Biochemist: The target is a PemK/MazF family toxin from a type II toxin-antitoxin system of Pseudomonadota.

Its sequence is: MKRGDFVTITMQGDFGKPRPALVIQANHFSESATVTVLPVTSTLVAAPLLRIKLQPEMENGLQKPSQVMIDKIMTVKREKVGPTFGRLDANVLVEVERCLALFLGIAK

The starting design, a 91-residue minibinder, is: SREAKEREYRRLRREFRELARRVLDLIPDDTERGRRLRKKFRRRVKRFLAGDFGDEGDDDDEDGFFFLDPGVMLAALIHRARFYLRKLAAQ

This is the structural model for those sequences.
Amino acid sequence: MKRGDFVTITMQGDFGKPRPALVIQANHFSESATVTVLPVTSTLVAAPLLRIKLQPEMENGLQKPSQVMIDKIMTVKREKVGPTFGRLDANVLVEVERCLALFLGIAK
Amino acid sequence: SREAKEREYRRLRREFRELARRVLDLIPDDTERGRRLRKKFRRRVKRFLAGDFGDEGDDDDEDGFFFLDPGVMLAALIHRARFYLRKLAAQ
């Protein structure tokens, strides 16, 4: 998996429902026992800097209008990460990175 | 194609069903805890095979099966089941 990939994660026990997430950790950490991701939801809310809108596209594998959740960054065990099913457009990934830096207080 | 996707979905359902049976074989049936776990697991597998990927949590059901392609959902479950089987077999 690489930064910018969409993967599934399972959160609720050993066989919880798979949910989409965006890999956001740098590729240099590919051997870590954990993977840091931003969750993706189809529950759309008006929160400009905290939600990045995505439309269904062939390359991202999403089936509904969705939002990347900037304020819900999480780290999961690698075993909880399922197969890659899509990839985020590079220009949108830059926007995600900017919003994340703002959220974390790293950028002005 | 749609036909190819449907064929792949049926293949994934068969694979998941087989893996689920193997997981059940590794859960003890001679303890109360093991019997409860087996019952809970069988119920969850039945729902997944019927295409019901929702939990009874908050809004999870709305984001479930129809959020991702059903084949992607099954592939993720197969990946988890294979990992779990390897973990149990190593004990």

How does it sit on the toxin?

Structural biologist: Every structure and binding outcome here is computed rather than measured. The binder's second and third helices surround target Phe15 with Phe41, Arg44, Phe48, Ala81 and Tyr84. The third helix also covers target Pro18 with Met73, Ala76 and Leu77. Between these helices runs an acidic loop, whose Phe67 lies against target Pro20, Val40, Thr41 and Ser42.

Biochemist: What does the binder swap Arg80Gln do to the strength of the complex?

Structural biologist: It is predicted to strengthen it, and becomes the running best. Arg80, in the third helix, hydrogen-bonds to the backbone of target Asp14 and Glu79, but sits near the positive target Lys80. Glutamine bonds to the backbone of target Gly16 instead. Keeping a hydrogen-bond donor while removing charge repulsion plausibly explains the gain.

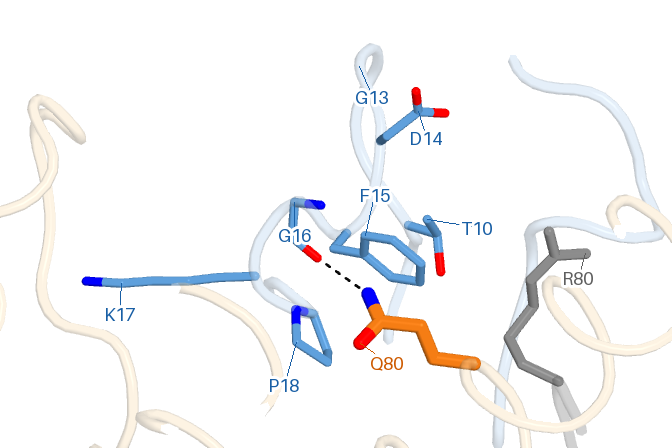
Arg80Gln beside target Asp14, Phe15 and Gly16, with the old side chain gray, the new one orange and target residues blue. In every panel, a dashed line is a polar contact in that particular model; the text goes by what most predictions agree on, which may be fewer bonds.

Biochemist: Is the Phe65Gln mutant predicted to be the better binder?

Structural biologist: No, predicted comparable, so Phe65 stays. This loop ring rests against target Lys17 and Pro18, whereas glutamine meets target Lys64. The aromatic contact appears dispensable.

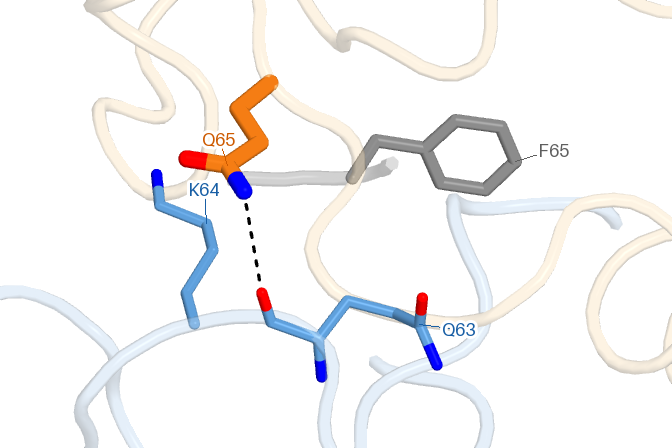
Phe65Gln near target Gln63 and Lys64, with the old binder laid onto the new pose.

Biochemist: Does Phe67Ile favour or disfavour binding?

Structural biologist: Neither, by prediction, and it is not kept. Isoleucine covers nearly the same target patch around Pro20 and Val40, losing Lys64. The main-chain hydrogen bond to target Gln63 survives, as it needs no ring.

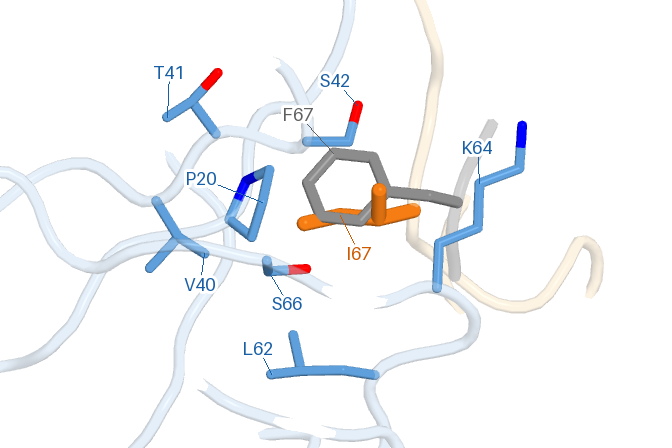
Phe67Ile among target Pro20, Val40, Ser42 and Leu62.

Biochemist: Would Glu56Tyr + Gln80Pro bind less well than the running best?

Structural biologist: Yes, far less well in the prediction, so both are dropped. Beforehand, the binder's loop residue Glu56 only grazes target Lys17, while Gln80 bonds to target Gly16. The mutant cannot be placed reliably, so its contacts are unknown. Proline cannot donate that bond and tends to disrupt helices, which makes it a suspect, but the pair doesn't isolate it.

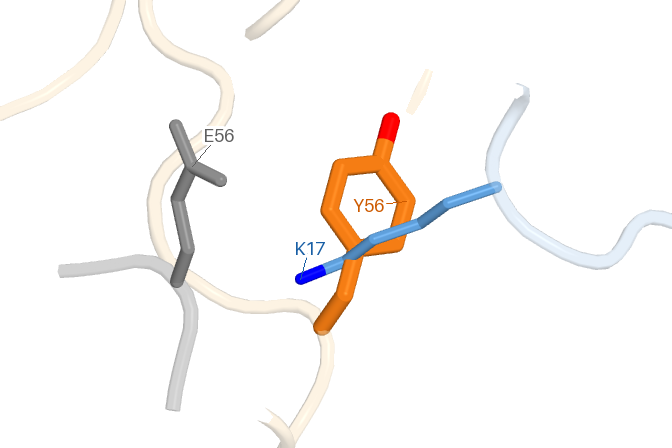
Glu56Tyr near target Lys17, with the mutant laid onto the earlier design's pose.

Biochemist: What does Phe41Ile + His79Leu do to the strength of the complex?

Structural biologist: Nothing notable is predicted, and neither is kept. In the second helix, Ile41 still touches target Phe15 and also reaches Asp14. In the third, Leu79 stays against target Gly82 but lacks histidine's hydrogen bond to the target Val81 backbone. Contacts around target Phe15 also shift, so gains and losses may cancel.

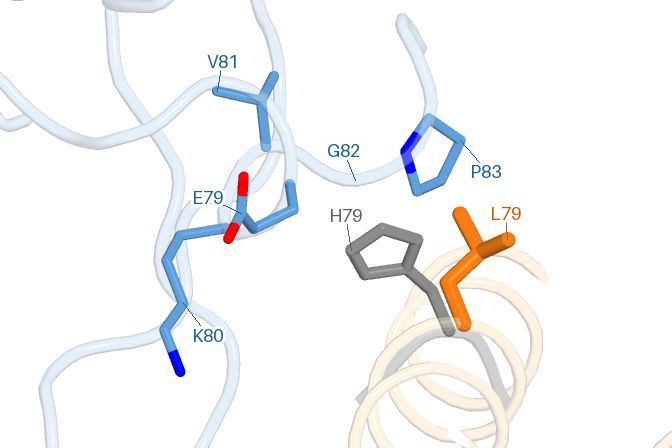
His79Leu beside the target stretch from Glu79 to Pro83.

Biochemist: Is Arg33Lys + Phe67Ile predicted to bind better?

Structural biologist: No, predicted comparable, leaving the running best unchanged. Binder position 33, in the second helix, stays positive and has no lasting target contact either way. Ile67 again preserves most of the ring's packing and the backbone bond to target Gln63.

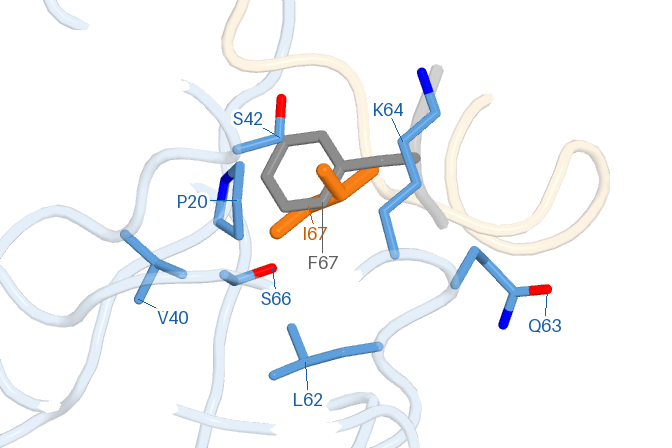
Phe67Ile with target Pro20, Val40, Gln63 and Lys64.

Biochemist: Does Met73Ala favour or disfavour binding?

Structural biologist: It does neither in the model, so Met73 remains. Alanine is too short to keep methionine's contact with target Pro18. The binder's Ala76 and Leu77 lie against that proline too, which may make the loss affordable.

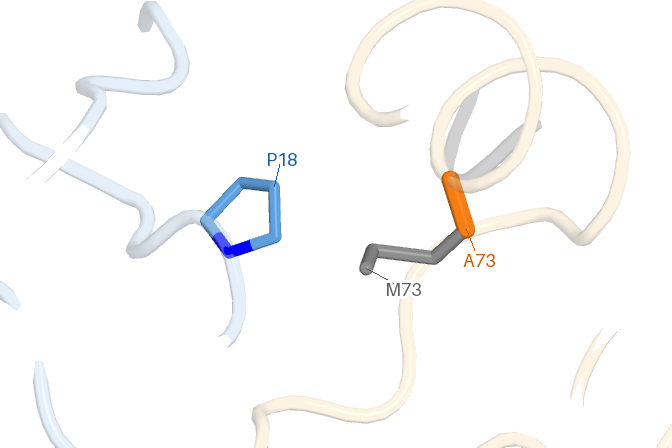
Met73Ala next to target Pro18.

Biochemist: Would Phe67Tyr bind less well than the running best?

Structural biologist: No, it is expected to bind about as well, and is not adopted. Tyrosine retains the ring's contacts and adds a hydrogen bond to the backbone of target Val40. That bond may only repay the cost of taking a hydroxyl out of water.

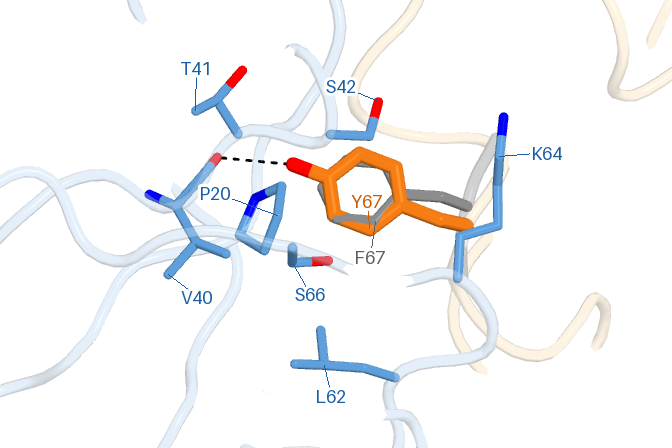
Phe67Tyr among target Pro20, Val40, Thr41 and Ser42.

Biochemist: How does Glu62Ser affect the strength of the complex?

Structural biologist: There is no notable predicted change, so Glu62 stays. Its backbone hydrogen-bonds to target Thr43, while serine makes no persistent contact. This attachment of the binder's loop seems to contribute little.

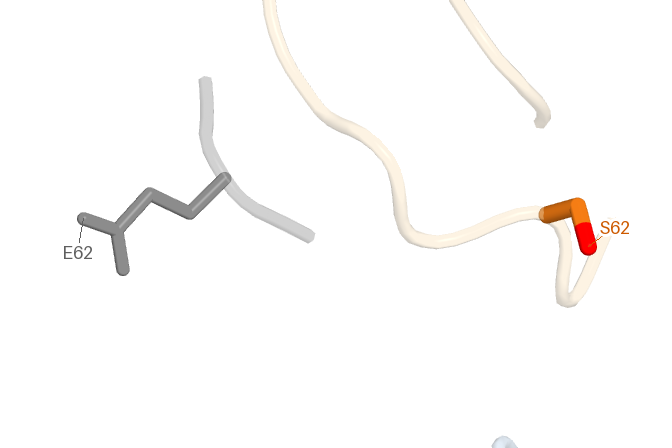
Glu62Ser, with the old binder laid onto the new pose and no target residue near enough to draw.

Biochemist: Is Phe67Glu predicted to be the better binder?

Structural biologist: No, predicted comparable, and it is set aside. Glutamate touches only target Lys64, giving up the hydrophobic patch and the backbone bond to target Gln63. Tolerance of so drastic a change suggests that this position, however well packed it looks, isn't holding the complex together.

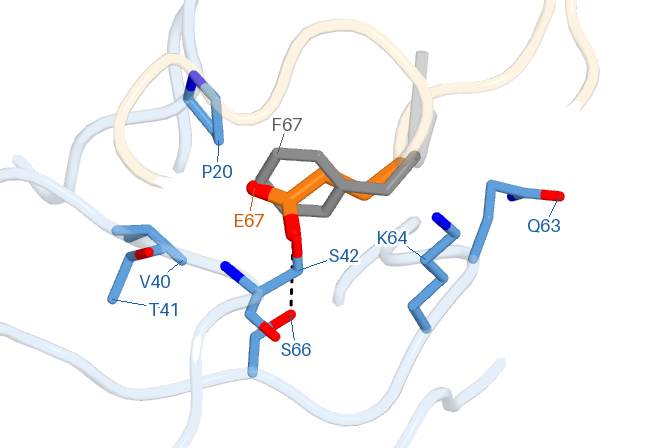
Phe67Glu near target Pro20, Val40, Gln63 and Lys64.

Biochemist: Does Arg44Asp + Phe65Tyr favour or disfavour binding?

Structural biologist: It favours predicted binding, and both swaps join Arg80Gln in the running best. Asp44, in the second helix, still touches target Phe15 but loses arginine's hydrogen bonds to the backbone of target Phe15 and Gly16. In the loop, Tyr65 lets go of target Lys17 and Pro18. Meanwhile the binder's Phe16, Val45 and Phe48 close in on target Phe15 as its Val23 withdraws. A better hydrophobic enclosure of that ring may outweigh the lost bonds, though neither swap can take the credit alone.

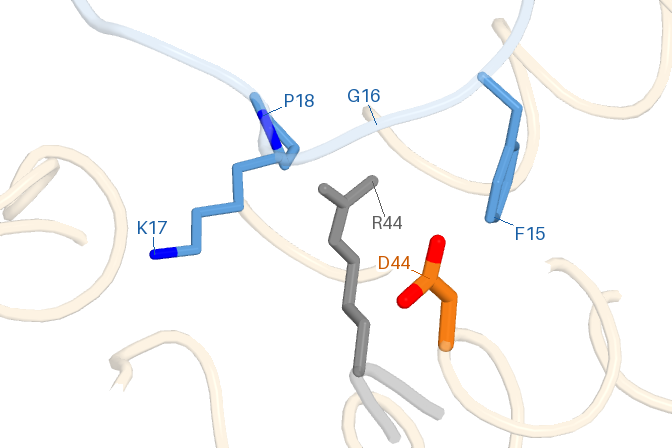
Arg44Asp beside target Phe15, Gly16, Lys17 and Pro18.

Biochemist: Would Phe67Leu bind less well than this running best?

Structural biologist: No, about as well by prediction, and Phe67 is retained. Leucine still meets target Pro20 and Ser42 and bonds through its backbone to target Gln63. The contact with target Lys64 goes, as does binder Asp63's bond to the target Ser42 backbone, at no evident cost.

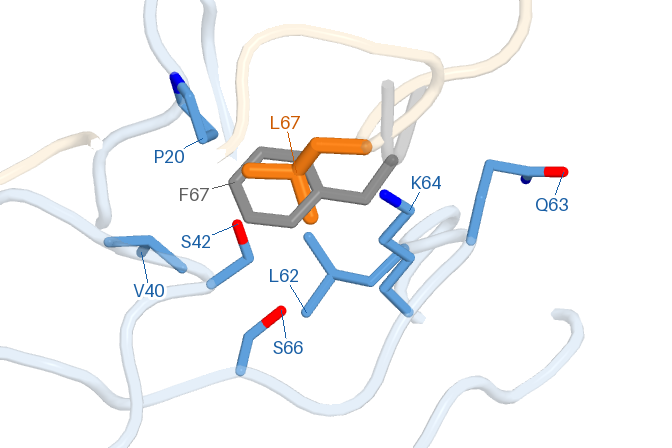
Phe67Leu with target Pro20, Ser42, Gln63 and Lys64.

Biochemist: What does Phe41Ile alone do to the strength of the complex?

Structural biologist: It weakens the modelled complex, so Phe41 stays. Phenylalanine touches target Phe15, but isoleucine now has no stable contact, and binder Leu77 loses that ring too. Earlier, alongside His79Leu, isoleucine did reach it and was tolerated. Perhaps the rearranged pocket needs the longer side chain, although the two mutants also differ at binder position 79.

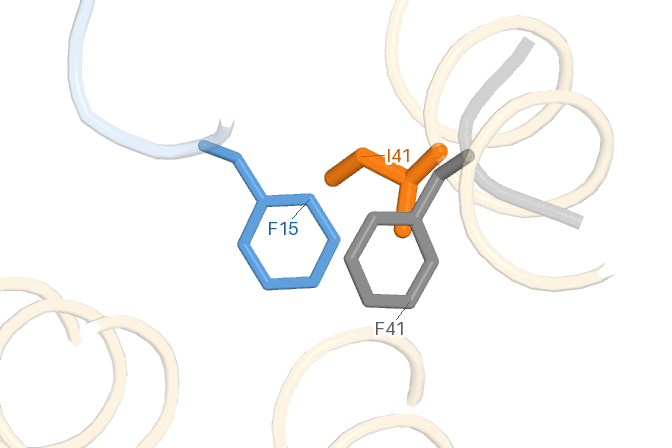
Phe41Ile next to target Phe15.

Biochemist: Is Asp63Pro predicted to bind better?

Structural biologist: No, predicted comparable, and it isn't carried forward. The loop's Asp63 hydrogen-bonds to both the backbone and side chain of target Ser42, whereas proline merely brushes target Thr41 and Met69. Again, the loop's polar contacts look expendable.

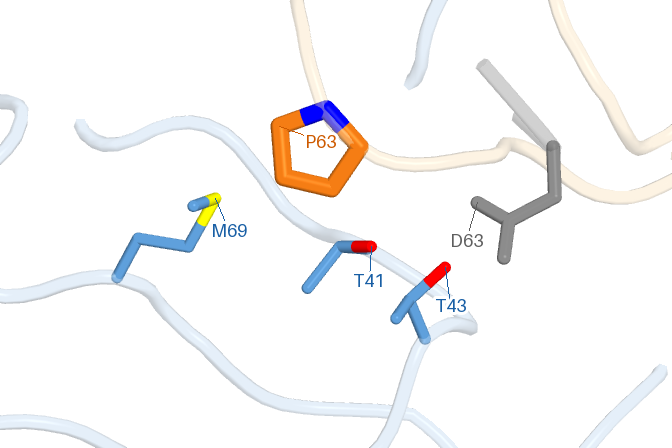
Asp63Pro near target Thr41, Thr43 and Met69, with the old binder laid onto the new pose.

Biochemist: Does Phe48Ser + Gln80Ile favour or disfavour binding?

Structural biologist: It strongly disfavours predicted binding, and both are discarded. Phe48, in the second helix, lies across target Phe15, Gly16 and Lys17, while the small, polar serine scarcely reaches Gly16. Ile80 still touches target Thr10 and Phe15 but cannot make glutamine's hydrogen bonds to Thr10 and the Gly16 backbone. Lost aromatic cover, lost hydrogen bonds or both could be responsible.

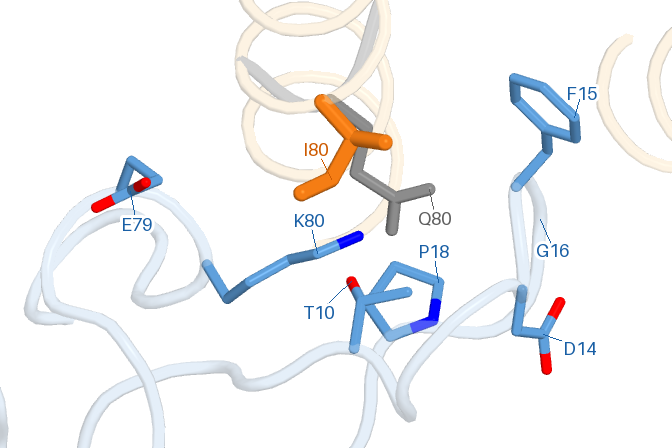
Gln80Ile among target Thr10, Phe15, Gly16 and Lys80.

Biochemist: Would Phe16Ala bind less well than the running best?

Structural biologist: Yes, its computed binding is far worse, so the binder keeps Phe16. This ring reaches from the first helix to target Phe15, and alanine falls short. The binder's Val45 and Phe48 lose target Phe15 as well, suggesting that Phe16 both lines the pocket and supports its other walls.

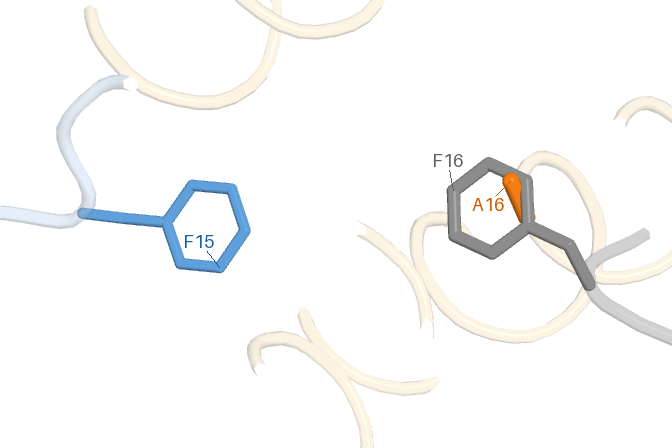
Phe16Ala next to target Phe15.

Biochemist: What does Phe83Val do to the strength of the complex?

Structural biologist: It is predicted to strengthen it, and becomes the running best. Both side chains meet target Glu79 from the third helix, but with valine, binder Lys87 forms a salt bridge to that glutamate. Removing a bulky ring may give the charges room to pair. Binder Asp63 loses its hydrogen bonds to target Ser42 without preventing the gain.

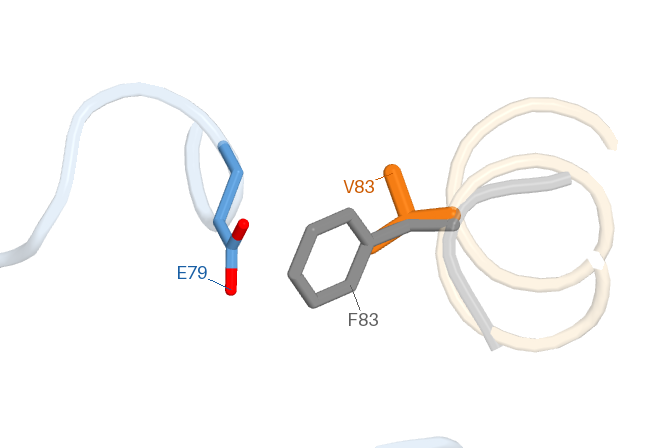
Phe83Val beside target Glu79.

Biochemist: Which design is best overall?

Structural biologist: The one carrying Arg44Asp + Phe65Tyr + Arg80Gln + Phe83Val. It is predicted to bind far better than the start, with a confidently modelled interface.

Its sequence is: SREAKEREYRRLRREFRELARRVLDLIPDDTERGRRLRKKFRRDVKRFLAGDFGDEGDDDDEDGYFFLDPGVMLAALIHQARVYLRKLAAQ

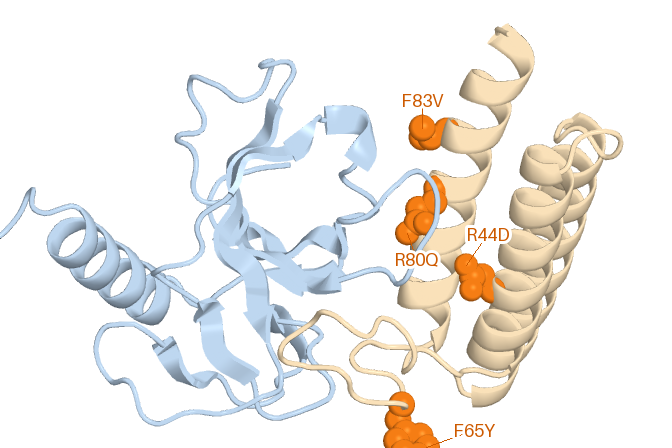
The whole final complex, with the target pale blue, the binder pale orange and the side chains that differ from the start as orange spheres.

Biochemist: So what does this target want from a binder?

Structural biologist: The predictions favour, above all, a hydrophobic pocket around target Phe15. Binder Phe16 and Phe41 have the most direct support as large aromatic walls, with Asp44, Val45, Phe48, Leu77 and Tyr84 completing the enclosure. Beside it, they favour a neutral hydrogen-bonding side chain, glutamine, at binder position 80, facing target Thr10 and the Gly16 backbone. Near target Glu79, they favour a compact valine at binder position 83, with Lys87 pairing with target Asp14 and Glu79.

They argue against shrinking the pocket's aromatics or placing arginine at binder position 80, close to target Lys80. Proline and isoleucine at that position are suspect too, though each appears only alongside another swap. The binder's loop positions 62, 63, 65 and 67 tolerate change, and no single swap there improves predicted binding.